# Designing a nanobody against FlgA

A glutamate on the surface of FlgA, a flagellar protein from Agrobacterium fabrum, lies where the binding loops (CDRs) of the starting nanobody converge. Every structure and verdict on binding here comes from computation, not experiment.

Target sequence: ALAPALAQAPMALVPVRTIYPGEAISPEQVKSVEVTNPNISAGYASDISEVEGMISKQTLLPGRTIPIAALREPSLVVRGTSVKLVFHIGNMTLMASGTPMSDGSLGEVVRVRNIDSGVMVSGTVMKDGTIQVMAK

Starting nanobody: EVQLLESGGGEVQPGGSLRLSCAASGFTLDDYSIHWYRQAPGKQREWVSTISYDDDLYYAESVKGRFTISRDNAKNTLYLQMSSLRAEDTAVYYCARRVPGYPRLFVWGQGTLVTVKP

In silico complex, binder last:
């Protein structure tokens, strides 16, 4: 009798060479390998799109699985720096300077202290590094 | 409503060519890395190609030299030009984009079937 096919073995991504903290990961820096160790911890990357363009927070060694927790999205704004705040109020566009309270990637909502007023606002990180604050 | 819609699949002979399209709506393609994947019957979904938001191009070893990824920002459309097709290229082809802030969450298209006759 024809037996049903077994489920494919789990796959994981491993670096082909050392990836250092702060480096953006490209698909050519990783390869897919079969997971044969049943004691390997969960939470590793198994798919190129989970790692492409992500920044490593730690040294990633060749042949070792890549923990998702060791990756972050690239930042377009950096905590403690000066960024432009853009307010769209009706037909008006107002600008101010602010200090983000956290790093932020494209599309992420971050809290920012307005440098002139000291008021805390929240806004969305835009591709050009500005923070778009939505009118109330 | 972020959406991806693949088209252009069909039947081809070995050695033939096809161009797949992935029309994006609800977002600007140029702002994101976009990926092509494929899934043959009974197999895991397999990464095929990526175009980064910086326009760097990446290919799986099995397709290097035969497939070309590109995009047309005016039409907000991603392409996969496939040539020198082989039987093992038979699969449903998908385009995909990561959701910002959620590294395991992706927007997928419905897929387009490519069949390369043996």
């Amino acid at each position: 009798a024809l037996a049903p096919a077994l489920a494919q073995a789990p796959m994981a991504l491993v670096p082909v060479r050392t990836i250092y903290p702060g480096e953006a990961i490209s698909p050519e820096q990783v390869k897919s390998v079969e997971v044969t160790n049943p004691n390997i911890s969960a939470g590793y990357a198994s798919d190129i799109s989970e790692v492409e363009g992500m920044i490593s927070k730690q040294t990633l060694l060749p042949g070792r699985t890549i923990p998702i927790a060791a990756l972050r999205e690239p930042s377009l704004v950096v905590r403690g720096t000066s960024v432009k705040l853009v307010f769209h109020i009706g037909n008006m566009t107002l600008m101010a300077s602010g200090t983000p309270m956290s790093d932020g990637s494209l599309g992420e909502v971050v809290r920012v202290r307005n440098i002139d007023s000291g008021v805390m606002v929240s806004g969305t990180v835009m591709k050009d590094g500005t923070i778009q604050v939505m009118a109330k | 409503e972020v959406q991806l819609l693949e088209s252009g699949g069909g039947e081809v002979q070995p050695g033939g060519s096809l161009r797949l399209s992935c029309a994006a709506s609800g977002f600007t393609l140029d702002d994101y890395s976009i990926h092509w994947y494929r899934q043959a019957p009974g197999k895991q979904r397999e990464w095929v190609s990526t175009i980064s938001y910086d326009d760097d191009l990446y290919y799986a070893e099995s397709v290097k030299g035969r497939f070309t990824i590109s995009r047309d920002n005016a039409k907000n459309t991603l392409y996969l030009q496939m040539s020198s097709l082989r039987a093992e290229d038979t699969a449903v082809y998908y385009c995909a984009r990561r959701v910002p802030g959620y590294p395991r969450l992706f927007v997928w298209g419905q897929g387009t079937l490519v069949t390369v006759k043996p």

That glutamate is the target's Glu52. Numbering runs sequentially along each chain, not by an antibody scheme. Each design is built from and compared with the reference, the best design so far.

## CDR1, CDR2 and the centre of the site

Q: Is predicted binding to FlgA diminished in the design with S33H and R98S?

A: Yes, greatly. In the reference, binder Ser33 hydrogen-bonds to target Glu52, while binder Arg98 bonds to the backbone of target Ser49 and Glu52 and rests against Met54. The new design cannot be placed reliably, and neither substitution can be blamed alone.

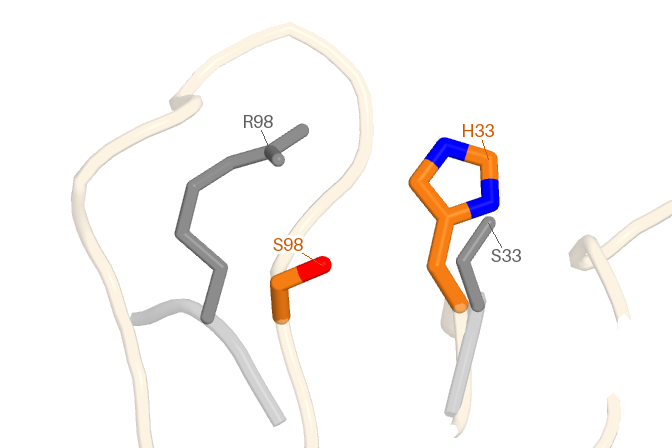
R98S and S33H, with the old binder laid onto the new pose, old side chains gray, new ones orange, and no target residue (otherwise blue) close enough to draw. The close-ups each come from a single predicted structure, whose polar contacts are dashed; only those that persist from model to model count as bonds in the text.

Q: Is D31T predicted to be an improvement on the reference?

A: No, the two are roughly equal. Binder Asp31 only grazes target Leu106 and Lys127. Threonine settles against that leucine, but with no clear benefit.

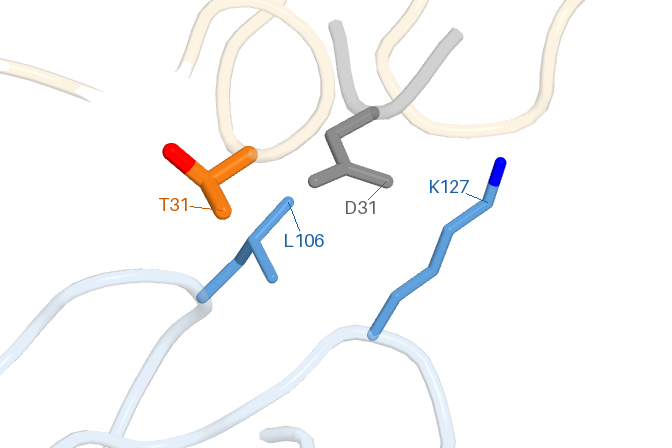
D31T beside target Leu106 and Lys127.

Q: How does Y58F rate as a modification to predicted binding?

A: Neutral, most likely. Either ring lies against target Ser26, Pro27 and Glu28, which suggests that the tyrosine's hydroxyl adds little.

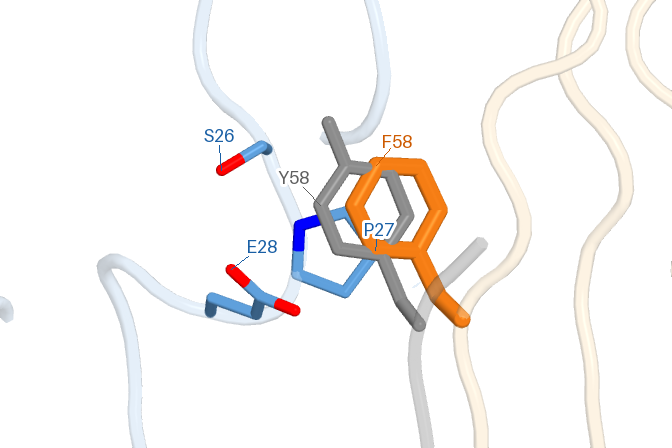
Y58F with target Ser26, Pro27 and Glu28.

## CDR3 and its neighbouring loops

Q: Is Y102R with F106D a favourable change for modelled binding?

A: No, it is unfavourable, and no dependable pose emerges. Binder Tyr102 only brushes target Glu73, whereas binder Phe106 covers target Ser49 and Glu50. An aspartate there may be repelled by Glu50, though that substitution is not tested alone.

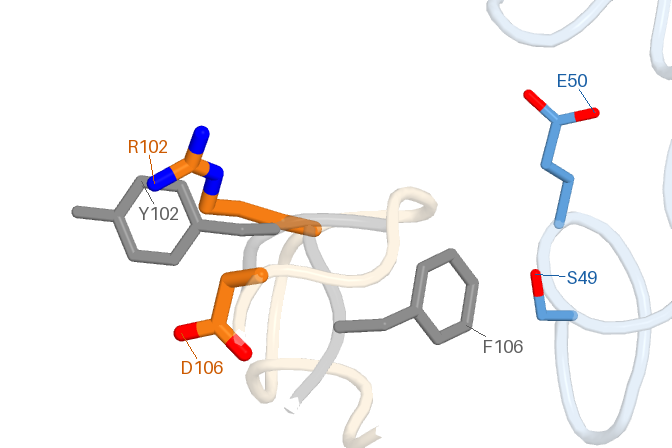
F106D and Y102R with target Ser49 and Glu50.

Q: Does Y102S compromise predicted recognition of FlgA?

A: No, recognition is essentially unaffected. Serine makes no lasting contact with the target, so the tyrosine's faint touch on target Glu73 appears dispensable.

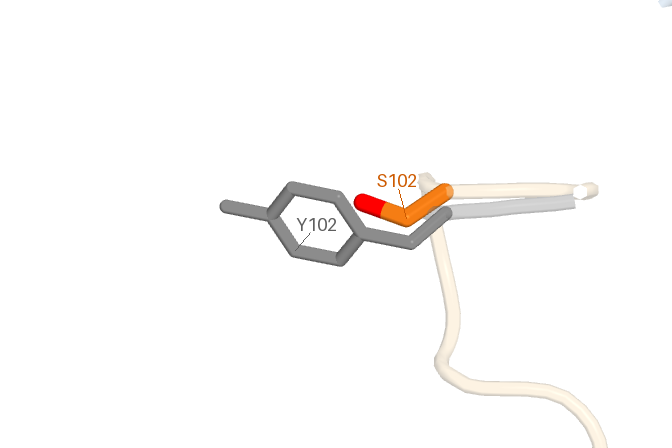
Y102S, with no target residue near enough to draw.

Q: Is computed binding diminished by S33N together with P100A?

A: Yes, severely. In the reference, binder Ser33 bonds to target Glu52, and binder Pro100 skims target Glu73 and Leu106. Losing the rigid proline might loosen CDR3, but without a reliable pose the cause stays open.

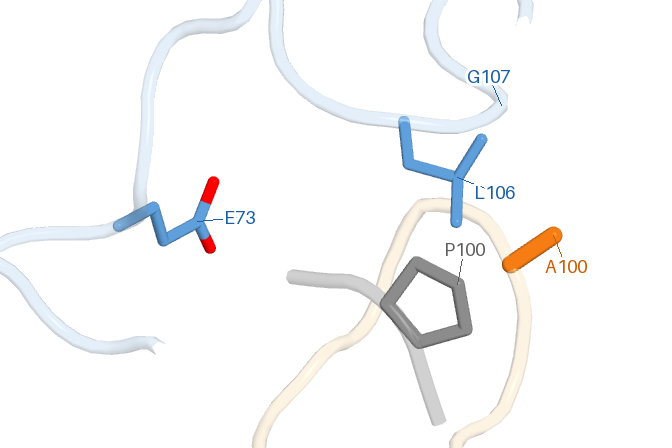
P100A with target Glu73, Leu106 and Gly107.

Q: Is the design with R104M and F106L predicted to improve on the reference?

A: Yes, slightly, and it becomes the reference. Binder Arg104 forms a salt bridge with target Glu50 and a hydrogen bond to the backbone of target Tyr44; methionine trades these for nonpolar contact with target Ile68. Binder Leu106 keeps the phenylalanine's contact with target Ser49 but not Glu50. Which substitution helps is unclear.

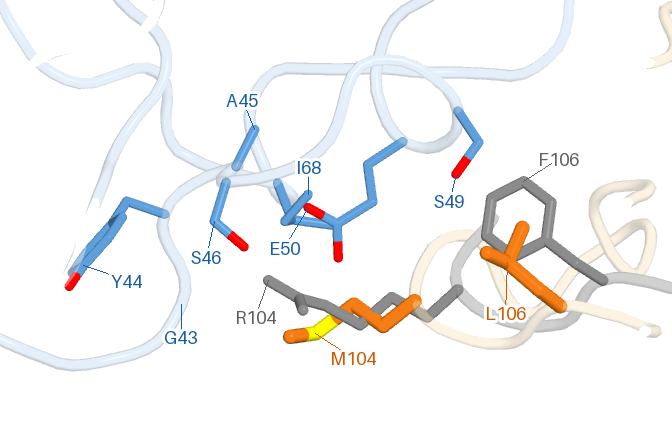
R104M and F106L with target Tyr44, Ser49, Glu50 and Ile68.

Q: How do R98N and P103Y together rate for predicted binding?

A: Very harmful, most likely, with no trustworthy pose. Asparagine is probably too short to reproduce the bonds from binder Arg98 to the target backbone. Tyrosine also replaces a proline resting on target Ile68, so the blame may be shared.

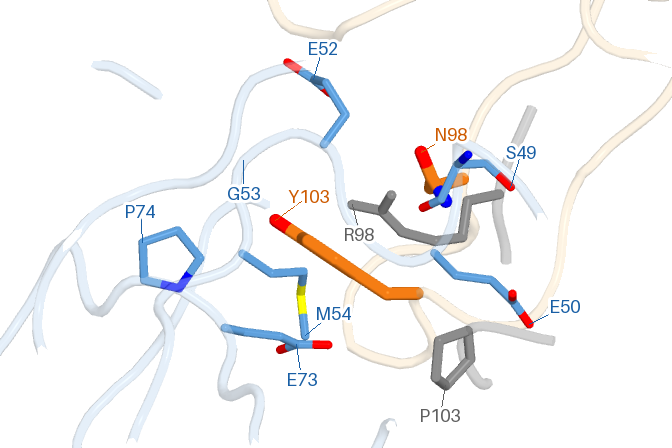
P103Y and R98N with target residues including Ser49, Glu52, Met54 and Glu73.

Q: Is Y53T with G101R expected to be favourable for binding?

A: No, it is strongly unfavourable, and the pose is uncertain. In the reference, binder Tyr53 lies against target Lys127 and bonds to it through its own backbone, while the backbone of binder Gly101 bonds to target Glu73. That bond may need a conformation suited to glycine, though losing the ring could also matter.

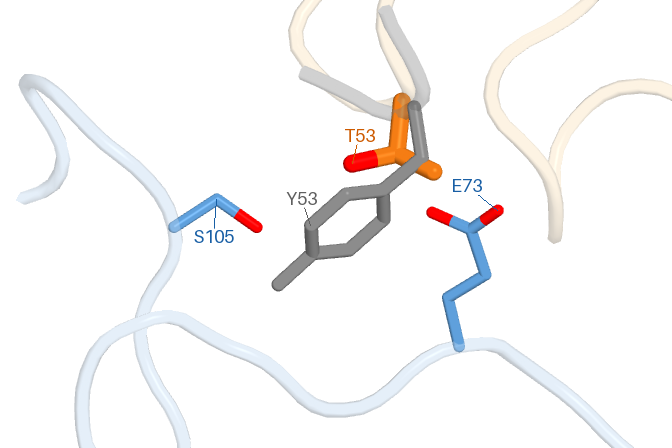
Y53T, with the old binder laid onto the new pose, and target Glu73 and Ser105.

Q: Do R98N and L106H compromise modelled recognition of the target?

A: Yes, badly. They remove the binder arginine that bonds to target Ser49 and Glu52, and put a more polar ring in place of the leucine beside Ser49. Once again a design lacking Arg98 finds no convincing pose, which implicates that residue without isolating it.

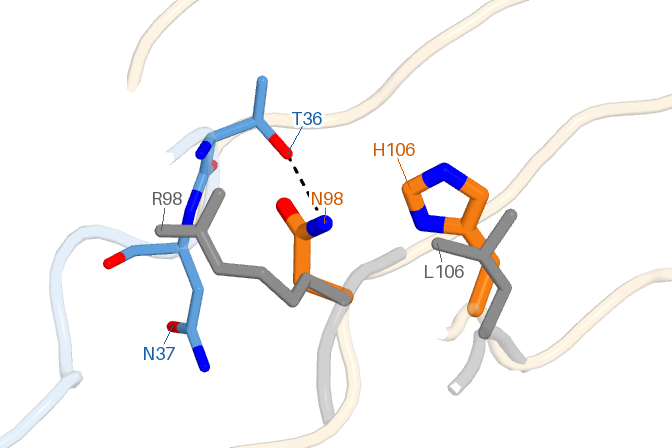
R98N and L106H, with the old binder laid onto the new pose, and target Thr36 and Asn37.

Q: Is predicted binding diminished in the P103H design?

A: No, it is about the same. The proline touches target Ile68, and histidine extends that contact to Glu50 and Met54. Touching more of the target is apparently not enough, and the proline stays.

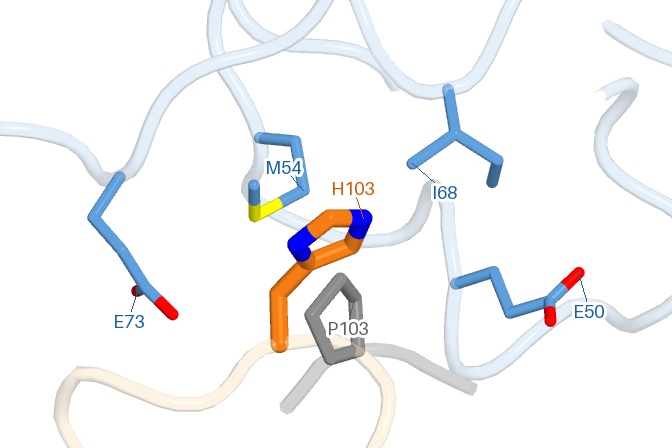
P103H with target Glu50, Met54, Ile68 and Glu73.

## Around the target's Glu50 and Glu52

Q: Is D31I with M104R predicted to be an improvement on the reference?

A: Yes, a slight one, and both are carried forward. Binder Ile31 meets target Leu106, as the aspartate does, but is plausibly a better match for that nonpolar side chain. Restored binder Arg104 regains its bonds to target Glu50 and the Tyr44 backbone, while binder Asp30 loses its salt bridge to target Lys127. Either substitution could supply the gain.

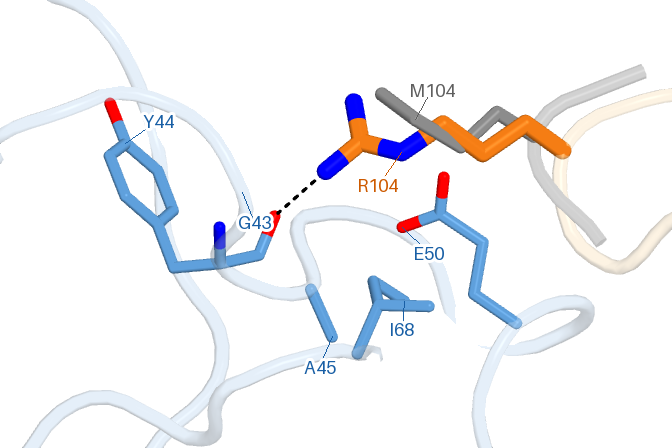
M104R with target Tyr44, Glu50 and Ile68.

Q: How does T50F with Y53D rate for computed binding?

A: Very harmful, most likely. Binder Phe50 keeps the threonine's contact with target Glu52 and adds Pro27. Binder Asp53 retains the backbone bond to target Lys127, but neither it nor binder Ile31 now touches target Leu106. Uncovering that leucine, or crowding at position 50, may explain the drop.

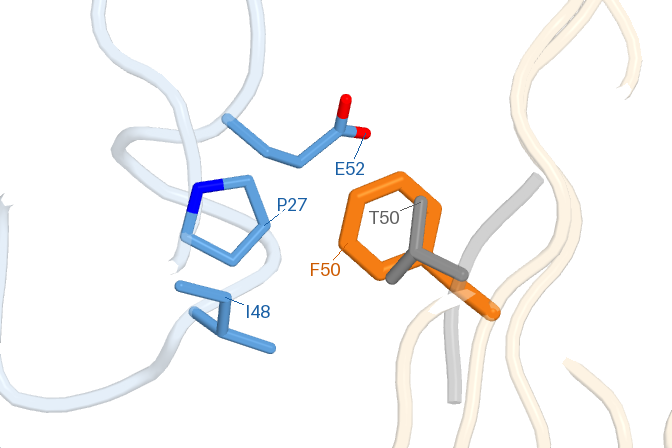
T50F with target Pro27, Ile48 and Glu52.

Q: Is T50K with R98H a favourable change for predicted binding?

A: No, it is highly unfavourable. Lysine might seem a good partner for target Glu52, which binder Thr50 touches, but no reliable pose results. Histidine probably cannot stand in for binder Arg98, which in this reference also forms a salt bridge with target Glu73.

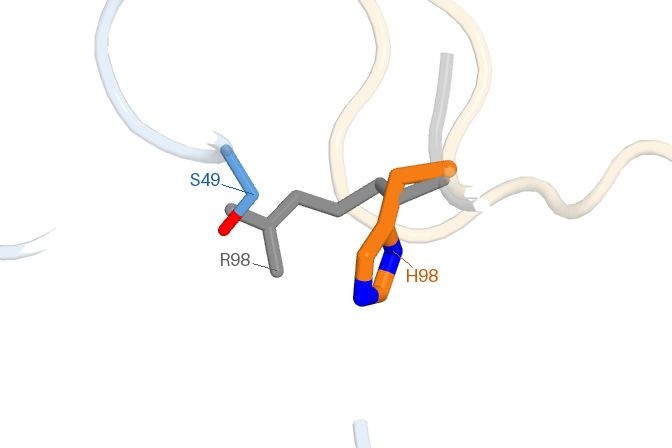
R98H, with the old binder laid onto the new pose, and target Ser49.

Q: Does S33N alone compromise predicted recognition?

A: No, recognition is about the same, and serine stays. Asparagine preserves the hydrogen bond to target Glu52. This points to P100A, or the combination, as the trouble in the earlier pairing, although the reference has since changed.

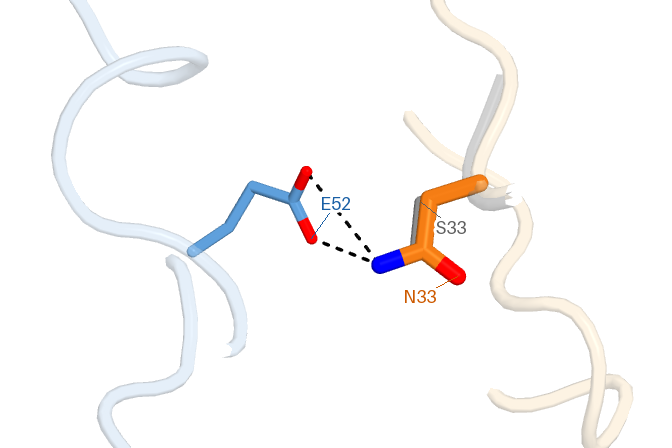
S33N with target Glu52.

## The patch around the target's Ile68

Q: Is modelled binding diminished in the P103R design?

A: No, it is enhanced, and this becomes the reference. Arginine keeps the proline's contact with target Ile68 and adds hydrogen bonds to the backbone of Ile68 and Leu71. Its long reach and hydrogen-bond donors probably suit these carbonyls. Nearby, binder Pro100 gains contact with target Gly107 and Glu108, while binder Arg98 loses its hold on target Glu52 and Met54.

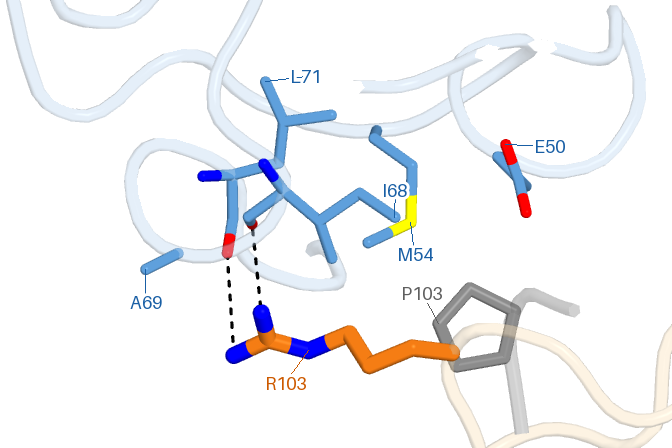
P103R with target Glu50, Met54, Ile68, Ala69 and Leu71.

Q: Is T50M with R103W predicted to improve on the reference?

A: No, it is roughly equal, so neither is kept. Binder Met50 touches target Pro27 as well as Glu52. Tryptophan gives up the arginine's backbone bonds but spreads across target Glu50, Met54, Ile68, Leu71 and Glu73. Broad packing may offset the lost bonds, though the methionine's share is unknown.

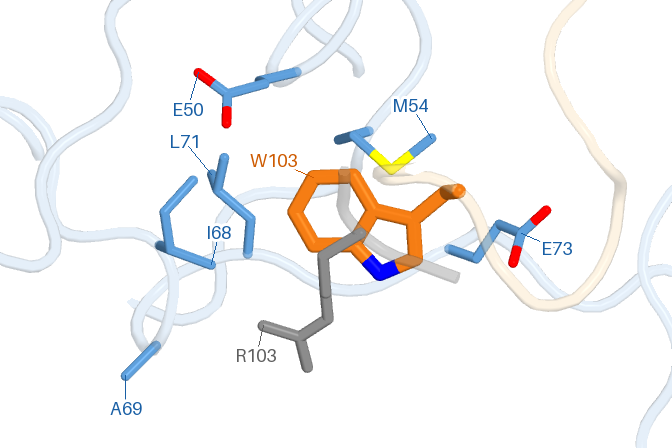
R103W with target Glu50, Met54, Ile68, Leu71 and Glu73.

## The whole interface

The best design carries D31I, P103R and F106L. It is predicted to bind far better than the starting nanobody, with moderate confidence in the modelled interface.

Final nanobody: EVQLLESGGGEVQPGGSLRLSCAASGFTLDIYSIHWYRQAPGKQREWVSTISYDDDLYYAESVKGRFTISRDNAKNTLYLQMSSLRAEDTAVYYCARRVPGYRRLLVWGQGTLVTVKP

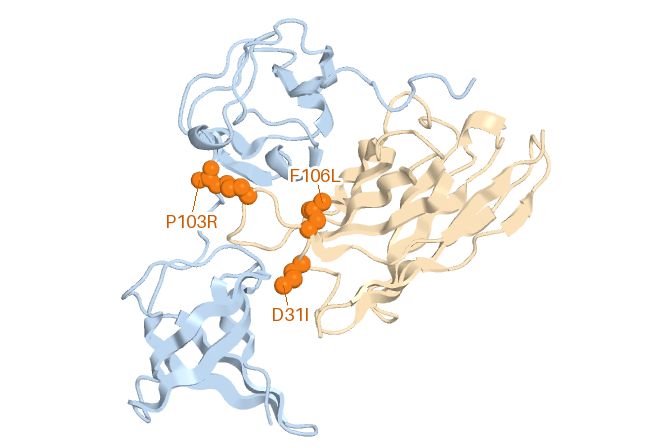
The final complex, with the target pale blue, the binder pale orange and side chains that differ from the start as orange spheres.

The predictions favour a CDR3 with long, positively charged side chains facing this acidic site. Binder Arg98 pairs with target Glu73 and binder Arg104 with target Glu50, although methionine appears workable at 104. Binder Arg103, the only gain traced to a single substitution, bonds to the target backbone at Ile68 and Leu71.

Around these, the models favour a small hydrogen-bonding residue at binder position 33 for target Glu52, and nonpolar packing elsewhere: Ile31 and Tyr53 on the target's Leu106, an aromatic ring at 58 on the target's Pro27, and leucine or phenylalanine at 106 on the target's Ser49. The binder's framework residues Tyr37 and Trp47 also contact the target but are never varied.

The predictions argue against replacing binder Arg98, and suggest caution with Pro100, Gly101 and Tyr53, with phenylalanine or lysine at 50, and with aspartate or histidine at 106. Each of these warnings rests on paired substitutions, so none is pinned to one residue.